# Side-chain changes in a minibinder against ribosomal protein eS6

The target is small ribosomal subunit protein eS6 from Euryarchaeota.

Target sequence: MTKIKLVISDKNTGRAYQIDTENVFLGLEIGKEFDGSKIGLKGYKLRVTGGSNKDGTPMRADLPGGDKKKVLFRKNGVGYKQKRKGERKRKMVCGRRVTGDTVQLNTVISQYGNIDIEEAVGKLKTE

Starting binder sequence: DPRARRMVRSNLRLADQLGPAQALYALINRFRDGGPPSPALRRAARAVVRAWRARGYDVEDEDAGDYIEEIEEVLRQ

This is the structural model for those sequences.
């Protein structure tokens, strides 16, 4: 049993929520939607926007697979800001695919259900 | 601004659960999904950045500092 921290961002209110849930997202990639019923959010759909593994290594949408890699950054990106013109830096990132090493999954609400998201999340946290 | 205050509180709670850098990373991911951030999100993000800086998180945690710079770049657009 693998627990994951699921972050749910509500674009309408600007608020975000975190729940602990089982990792039922293996194989999903950044950009993909899943039905919220998998985690008890009936009527909701969520879209994966990113995530991180146990080391804090961020996921990157343009890298396939789920393994960590050191990547040479030529311009600004997730986990790297170019501090000087022309600067490049190798940083650890992981691929876009959710694996068993993923401990945080960032999502946005793409379809709203009938129950207010704050109420729905509150019910999940008591479980 | 009441909405900005609520978002600051929400993001501080995330920082308690995830750490200050990971809470900002989730916020950055939201900016990168779909079109430009709403005016409300922009205002709230500025408030979050101010709250992080007031607490010194940008100095204590290099990753949080880097994520603040990413957020500010988006806000300039």
């Amino acid at each position: 049993m693998t627990k994951i921290k699921l972050v749910i961002s509500d674009k309408n209110t600007g608020r975000a929520y975190q729940i602990d849930t089982e990792n039922v997202f293996l194989g999903l990639e950044i950009g993909k939607e899943f039905d919220g019923s998998k985690i008890g959010l009936k009527g909701y759909k969520l879209r994966v926007t990113g995530g991180s593994n146990k080391d804090g290594t961020p996921m990157r949408a343009d890298l396939p697979g789920g393994d960590k890699k050191k990547v040479l950054f030529r311009k600004n990106g997730v986990g790297y800001k170019q501090k000087r013109k022309g600067e490049r830096k190798r940083k650890m990132v992981c691929g876009r695919r959710v694996t068993g090493d993923t401990v945080q999954l960032n999502t946005v609400i793409s379809q709203y259900g009938n129950i207010d998201i704050e109420e729905a999340v509150g019910k999940l946290k008591t479980e | 601004d009441p909405r900005a205050r609520r978002m600051v509180r929400s993001n501080l709670r995330l920082a308690d659960q995830l750490g200050p850098a990971q809470a900002l990373y989730a916020l950055i991911n939201r900016f990168r999904d779909g079109g430009p951030p709403s005016p409300a999100l922009r205002r709230a993000a500025r408030a979050v950045v101010r709250a992080w800086r007031a607490r010194g998180y940008d100095v204590e945690d290099e990753d949080a500092g880097d994520y603040i710079e990413e957020i500010e770049e988006v806000l300039r657009q």

All structures and binding outcomes here are computed predictions, and none has been measured.

## Arg30Leu

Binder Arg30, in helix 2, rests against target Ser9, Gly14 and Val108 and hydrogen-bonds to the Gly14 backbone. Under the Arg30Leu variant, interaction with the target is predicted to be favoured.

Leucine gives up Gly14, keeps Ser9 and Val108, and adds target Lys11. A compact, uncharged side chain probably sits more easily beside that lysine than another positive charge does. This variant becomes the incumbent, the design on which further changes are made.

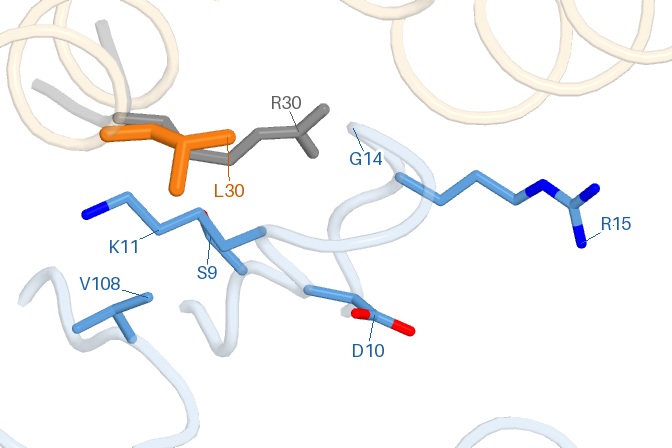
Arg30Leu, with the old side chain in gray, the new one in orange, and target residues including Ser9, Lys11, Gly14 and Val108 in blue. In every panel, a dashed line is a polar contact in that particular model; the text follows the consensus of the predictions, so the two can differ.

## Tyr25Leu

Binder Tyr25, in helix 2, touches target Gly51 and Pro58 and hydrogen-bonds to the backbones of Gly51 and Met59. The Tyr25Leu variant shows better predicted binding.

Leucine keeps only Pro58, while binder Gln22 gains a backbone hydrogen bond with target Gln104. The smaller side chain may let the helix settle more comfortably. The change is kept.

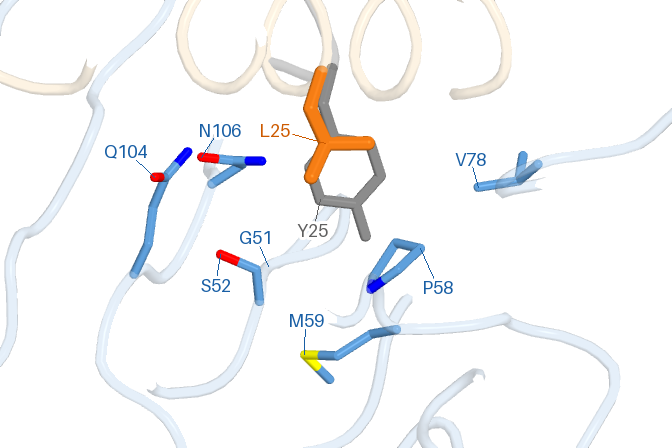
Tyr25Leu with target Gly51, Pro58, Met59 and Gln104.

## Ser10Glu

Binder Ser10, in helix 1, touches target Arg15 and hydrogen-bonds to the Ala16 backbone. If Ser10Glu is made, binding is expected to be poorer.

Glutamate still touches Arg15 but loses the hydrogen bond, and binder Leu18 parts from target Gln104. A short hydroxyl apparently suits this spot better than a longer acid, even beside an arginine. Serine stays.

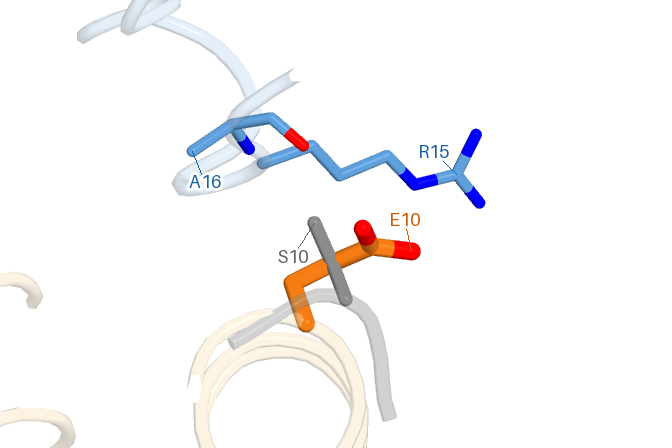
Ser10Glu with target Arg15 and Ala16.

## Asn11Val

Binder Asn11, in helix 1, only grazes target Gly14. Under Asn11Val, the modelled interaction is essentially unaffected.

Valine makes no lasting contact, and the pose shifts. Helix 1 gains contacts with target Thr13, Gly14 and Ala16, while binder Asp33 loses its backbone hydrogen bond with target Lys11. These effects may cancel, and the incumbent stands.

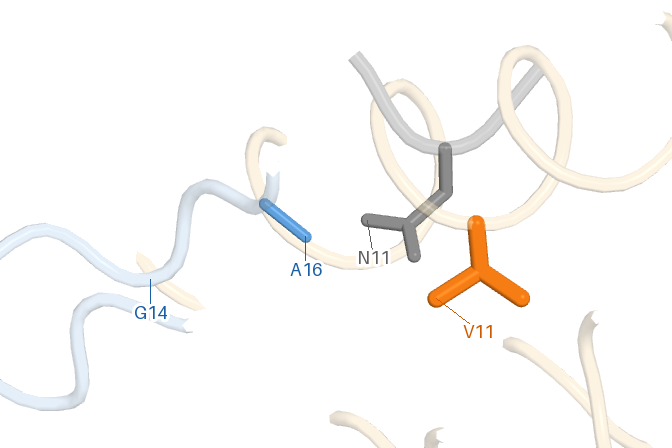
Asn11Val with target Gly14 and Ala16.

## Leu14Tyr

Binder Leu14, in helix 1, lies against target Val7 and Gln18. The Leu14Tyr variant shows far poorer predicted binding.

Tyrosine keeps both contacts and hydrogen-bonds to the target backbone at Ala16, Tyr17 and Gln18. However, binder Ser10 and Gln17 lose their packing against target Arg15 and Gln18, respectively. The ring may wedge the helix away from the strand despite its added bonds. Leucine stays.

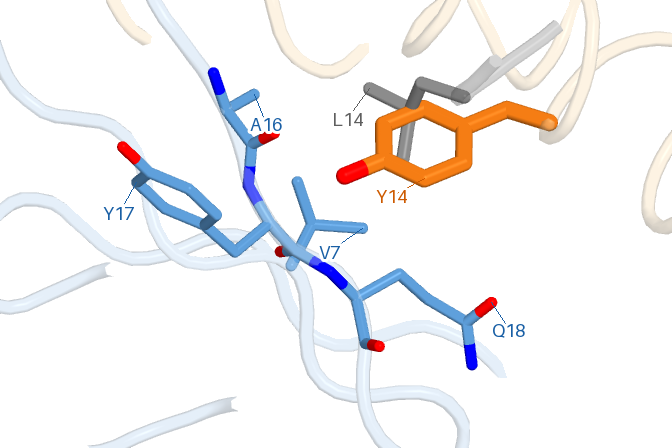
Leu14Tyr with target Val7, Ala16, Tyr17 and Gln18.

## Glu62Asp

Binder Glu62, in helix 4, has no stable target contact. If Glu62Asp is made, binding is expected to be comparable.

The shorter acid keeps the charge and likewise finds no partner. The incumbent stands.

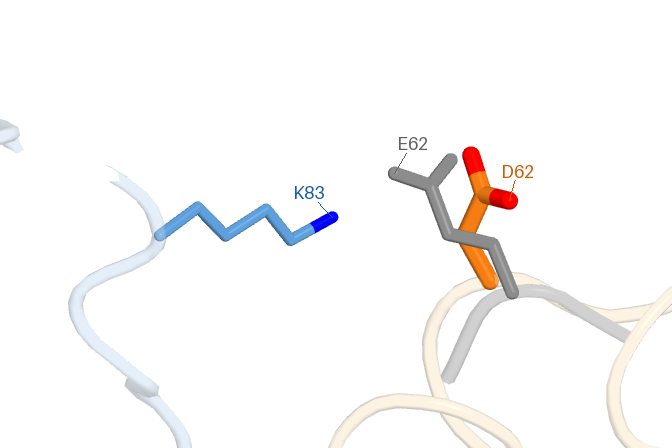
Glu62Asp with target Lys83.

## Glu69Gln

Binder Glu69, also in helix 4, does not consistently reach the target. Under Glu69Gln, the predicted interaction is about the same.

Glutamate and glutamine both go unpaired, suggesting that this charge matters little. The change is dropped.

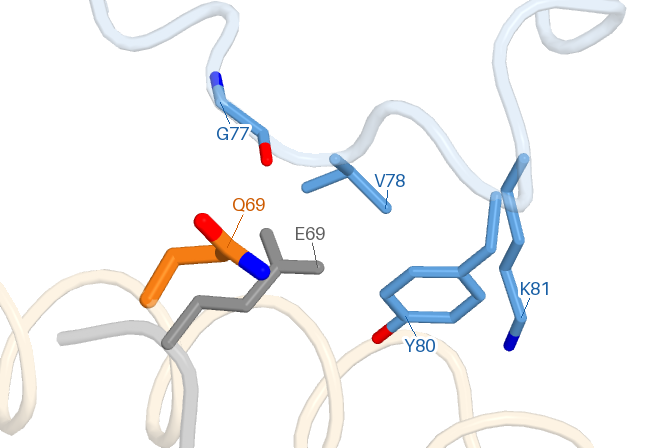
Glu69Gln with target Gly77, Val78, Tyr80 and Lys81.

## Leu30Phe/Asp66Leu

Binder Leu30 touches target Ser9, Lys11 and Val108, while Asp66, in binder helix 4, brushes target Lys83. The Leu30Phe/Asp66Leu variant shows poorer computed binding.

Phenylalanine adds target Asp10 and Gly14, Leu66 meets target Lys81, and binder Ala26 reaches target Val7. Binder Gln17 loses target Gln18, and binder Asp33 loses its backbone hydrogen bond with Lys11. Crowding by the ring or removal of an acid near lysines could be responsible. Neither change is kept.

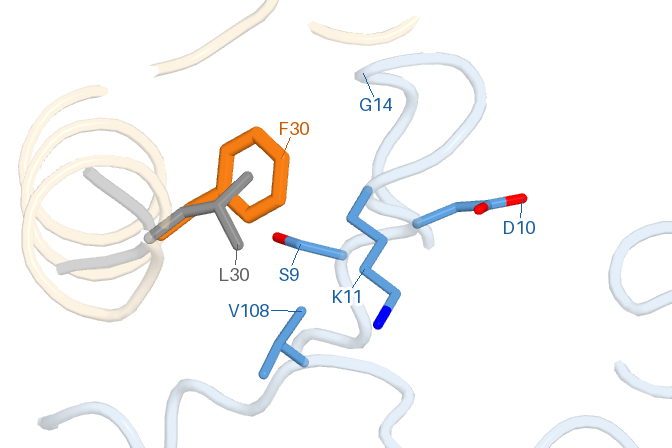
Leu30Phe with target Ser9, Asp10, Lys11, Gly14 and Val108.

## Arg6Val

Binder Arg6, in helix 1, leans on target Arg15, bringing two positive charges together. If Arg6Val is made, predicted binding is comparable.

Valine still touches Arg15. Binder Arg3 gains target Thr13, but binder Ser10 loses Arg15, so any relief from repulsion may be offset. Arg6 stays.

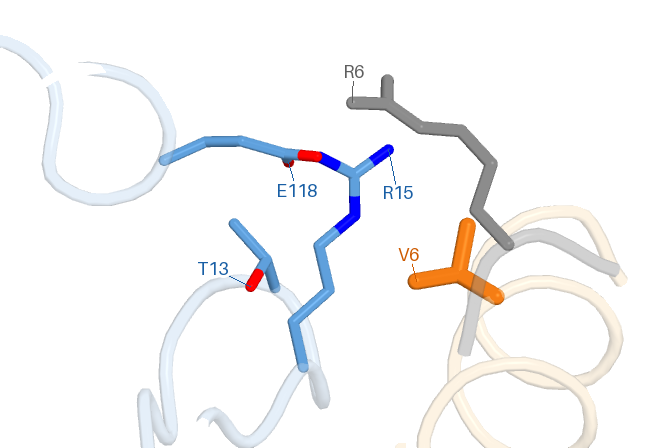
Arg6Val with target Thr13, Arg15 and Glu118.

## Leu18His

Binder Leu18, in helix 1, nestles against target Lys5 and Gln104. Under Leu18His, interaction is predicted to be strongly disfavoured.

The binder can no longer be placed reliably, leaving no contacts to interpret. A polar ring may be a poor substitute for leucine against the carbon-rich stems of these target residues. Leucine stays.

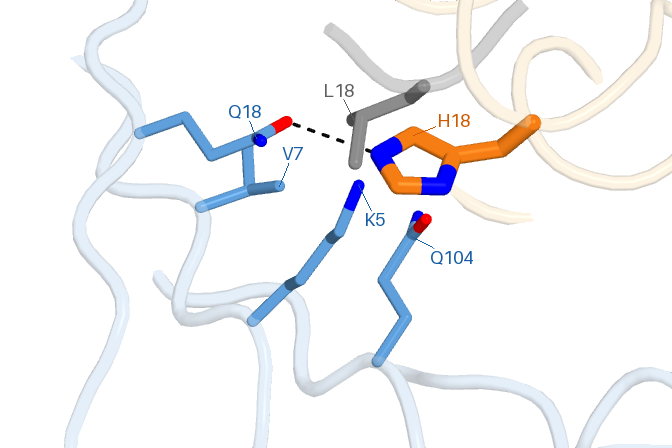
Leu18His with target Lys5, Val7, Gln18 and Gln104.

## Arg3Tyr

Binder Arg3, early in helix 1, has no regular partner on the target. The Arg3Tyr variant shows better modelled binding.

Tyrosine lies along the target loop at Lys11, Thr13 and Gly14 and hydrogen-bonds to the Lys11 backbone. Binder Arg6 now touches Thr13 and bonds to its backbone. Anchoring this loop seems to outweigh the packing that binder Gln17 and Leu18 lose with target Gln18 and Gln104, respectively. The change joins the incumbent.

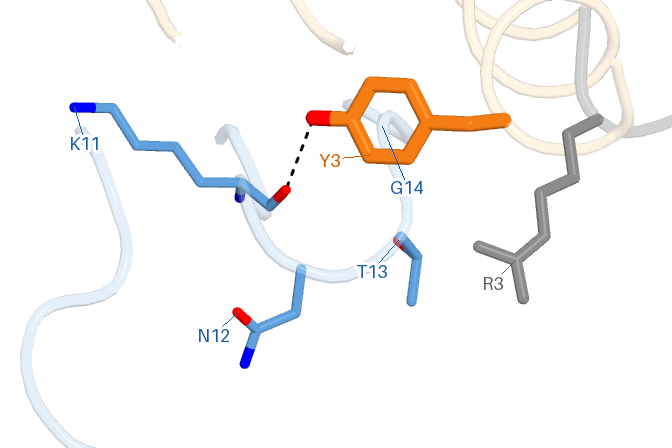
Arg3Tyr, with the old binder laid onto the new pose, beside target Lys11, Asn12, Thr13 and Gly14.

## Phe31Leu/Trp52Phe

Binder Phe31 and Trp52, in helices 2 and 3, make no lasting target contact. If Phe31Leu/Trp52Phe is made, binding is expected to be better.

Neither replacement engages the target, so contacts do not explain the gain, and neither change can be credited alone. Both are carried forward.

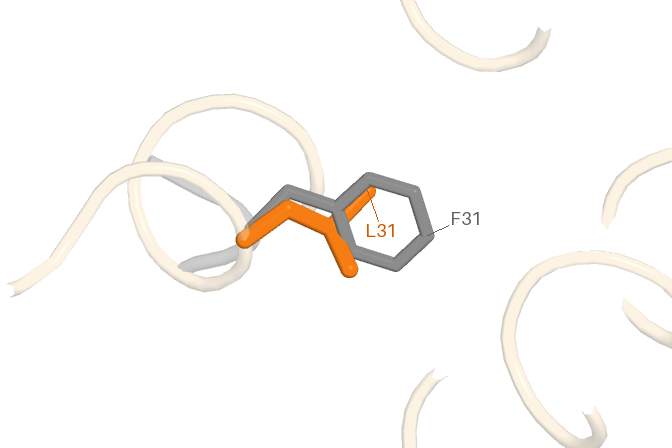
Phe31Leu, with no target residue near enough to draw.

## Gln17Thr

Binder Gln17, in helix 1, now only skims target Gln18 and Lys125. Under Gln17Thr, the computed interaction is essentially unaffected.

Threonine just brushes Gln18, as might be expected at the interface's edge. The incumbent stands.

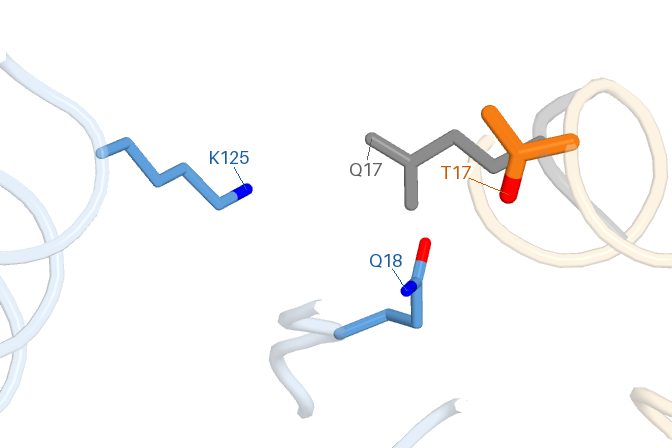
Gln17Thr with target Gln18 and Lys125.

## Leu30Gln

Binder Leu30 still sits against target Ser9, Lys11 and Val108. The Leu30Gln variant shows roughly unchanged predicted binding.

Glutamine keeps all three contacts, and binder Asp33 gains packing against Lys11. Moderate size and lack of charge may therefore matter more here than hydrophobicity. Leucine is retained.

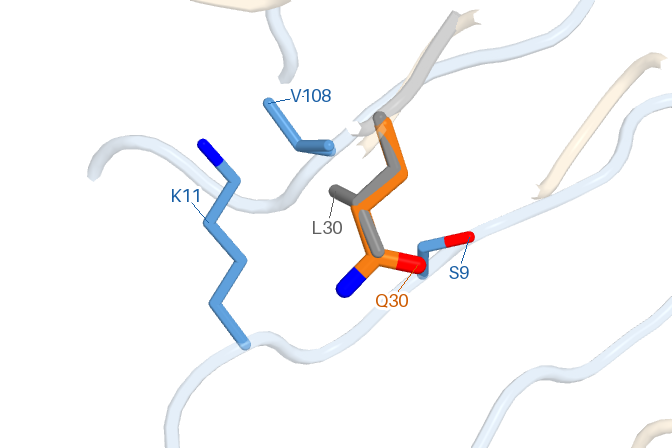
Leu30Gln with target Ser9, Lys11 and Val108.

## Arg13Glu

Binder Arg13, in helix 1, hydrogen-bonds to the backbone of target Ala16. If Arg13Glu is made, binding is expected to be similar.

Glutamate loses that contact, suggesting that the bond contributes little. The change is dropped.

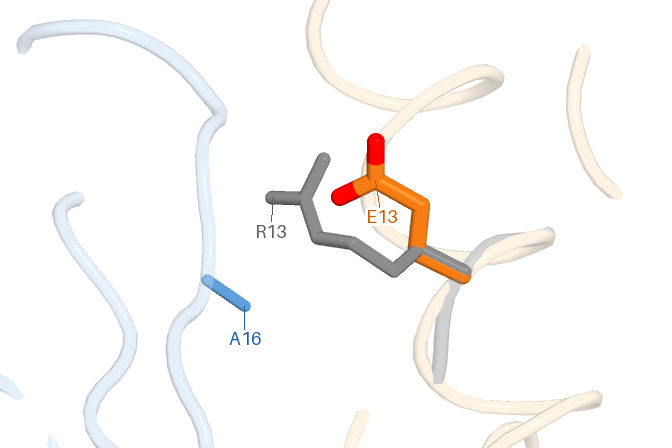
Arg13Glu with target Ala16.

## Gln17Arg/Pro36Glu

Binder Gln17 lightly touches target Gln18 and Lys125, while Pro36, in a binder loop, has no stable target contact. Under Gln17Arg/Pro36Glu, the predicted interaction is largely unaffected.

Arginine brings a like charge near Lys125, and glutamate finds no partner. Both positions are probably peripheral, though opposing effects could cancel. The incumbent stands.

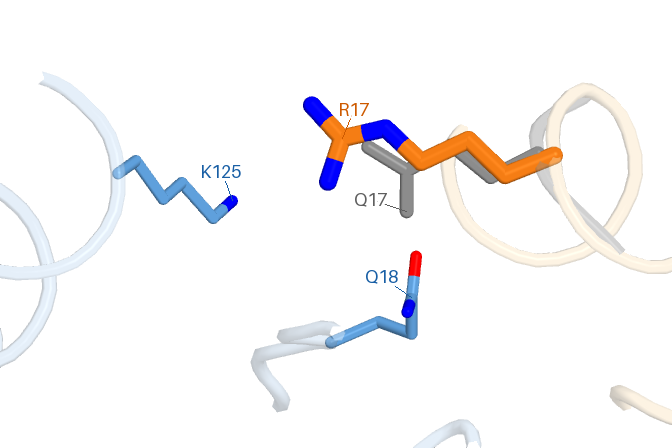
Gln17Arg with target Gln18 and Lys125.

## Ala40Gly

Binder Ala40, in helix 3, lies away from the target. The Ala40Gly variant shows about the same modelled binding.

Glycine makes no contact either, which likely explains the tolerance. Alanine stays.

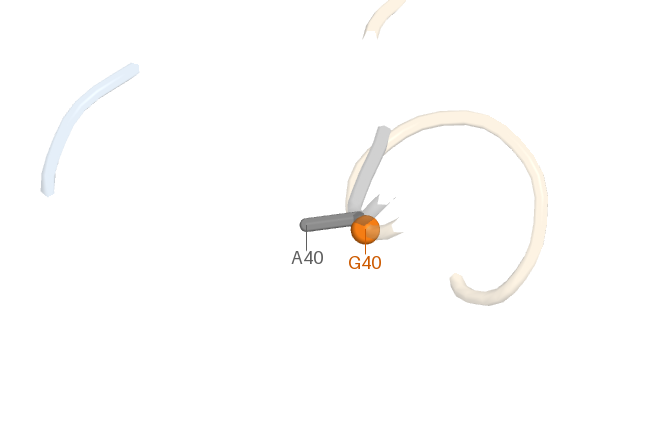
Ala40Gly, with no target residue near enough to draw.

## The highest-ranked design

The final incumbent carries Arg3Tyr/Tyr25Leu/Arg30Leu/Phe31Leu/Trp52Phe. Its interface is modelled with confidence, and its predicted binding is far better than that of the starting design.

Final binder sequence: DPYARRMVRSNLRLADQLGPAQALLALINLLRDGGPPSPALRRAARAVVRAFRARGYDVEDEDAGDYIEEIEEVLRQ

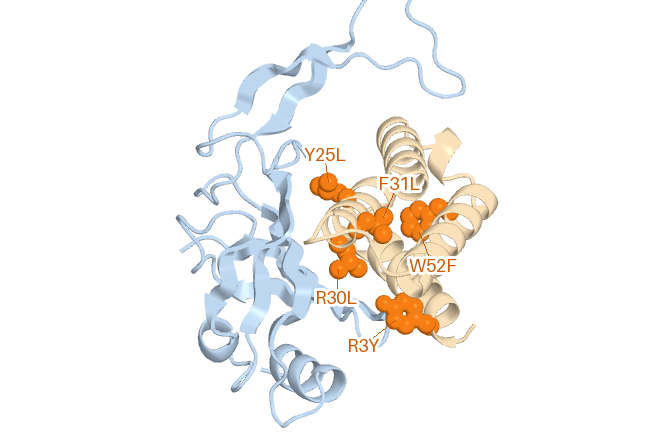
The final complex, with the target pale blue, the binder pale orange, and side chains that differ from the start as orange spheres.

## What the predictions favour against eS6

On binder helix 1, the predictions favour tyrosine at position 3 to cover the target's Lys11–Gly14 loop, and a small hydrogen-bonding serine at 10 for the target's Ala16 backbone. They prefer leucine at 14 and 18, beside the target strands bearing Lys5, Val7 and Gln18.

On helix 2, they favour leucine at 25 against target Pro58, and a medium-sized, uncharged residue at 30 against target Ser9, Lys11 and Val108. Binder Leu31 and Phe52 are favoured when introduced together.

The final model also has hydrogen bonds from binder Gln22 to target Ser52 and Gln104, and from binder Asn29 to target Asn106. Binder Asp33 forms salt bridges with target Lys11 and Arg47, as binder Asp66 does with target Lys89. None of these binder residues is varied alone, so their individual worth is uncertain.

Binder positions 6, 11, 13, 17, 36, 40, 62 and 69 tolerate the changes tried. The predictions argue most strongly against tyrosine at 14 and histidine at 18, and also against glutamate at 10, arginine at 30 and the Leu30Phe/Asp66Leu pair. Across this surface, a side chain's fit appears to matter more than how many contacts it makes.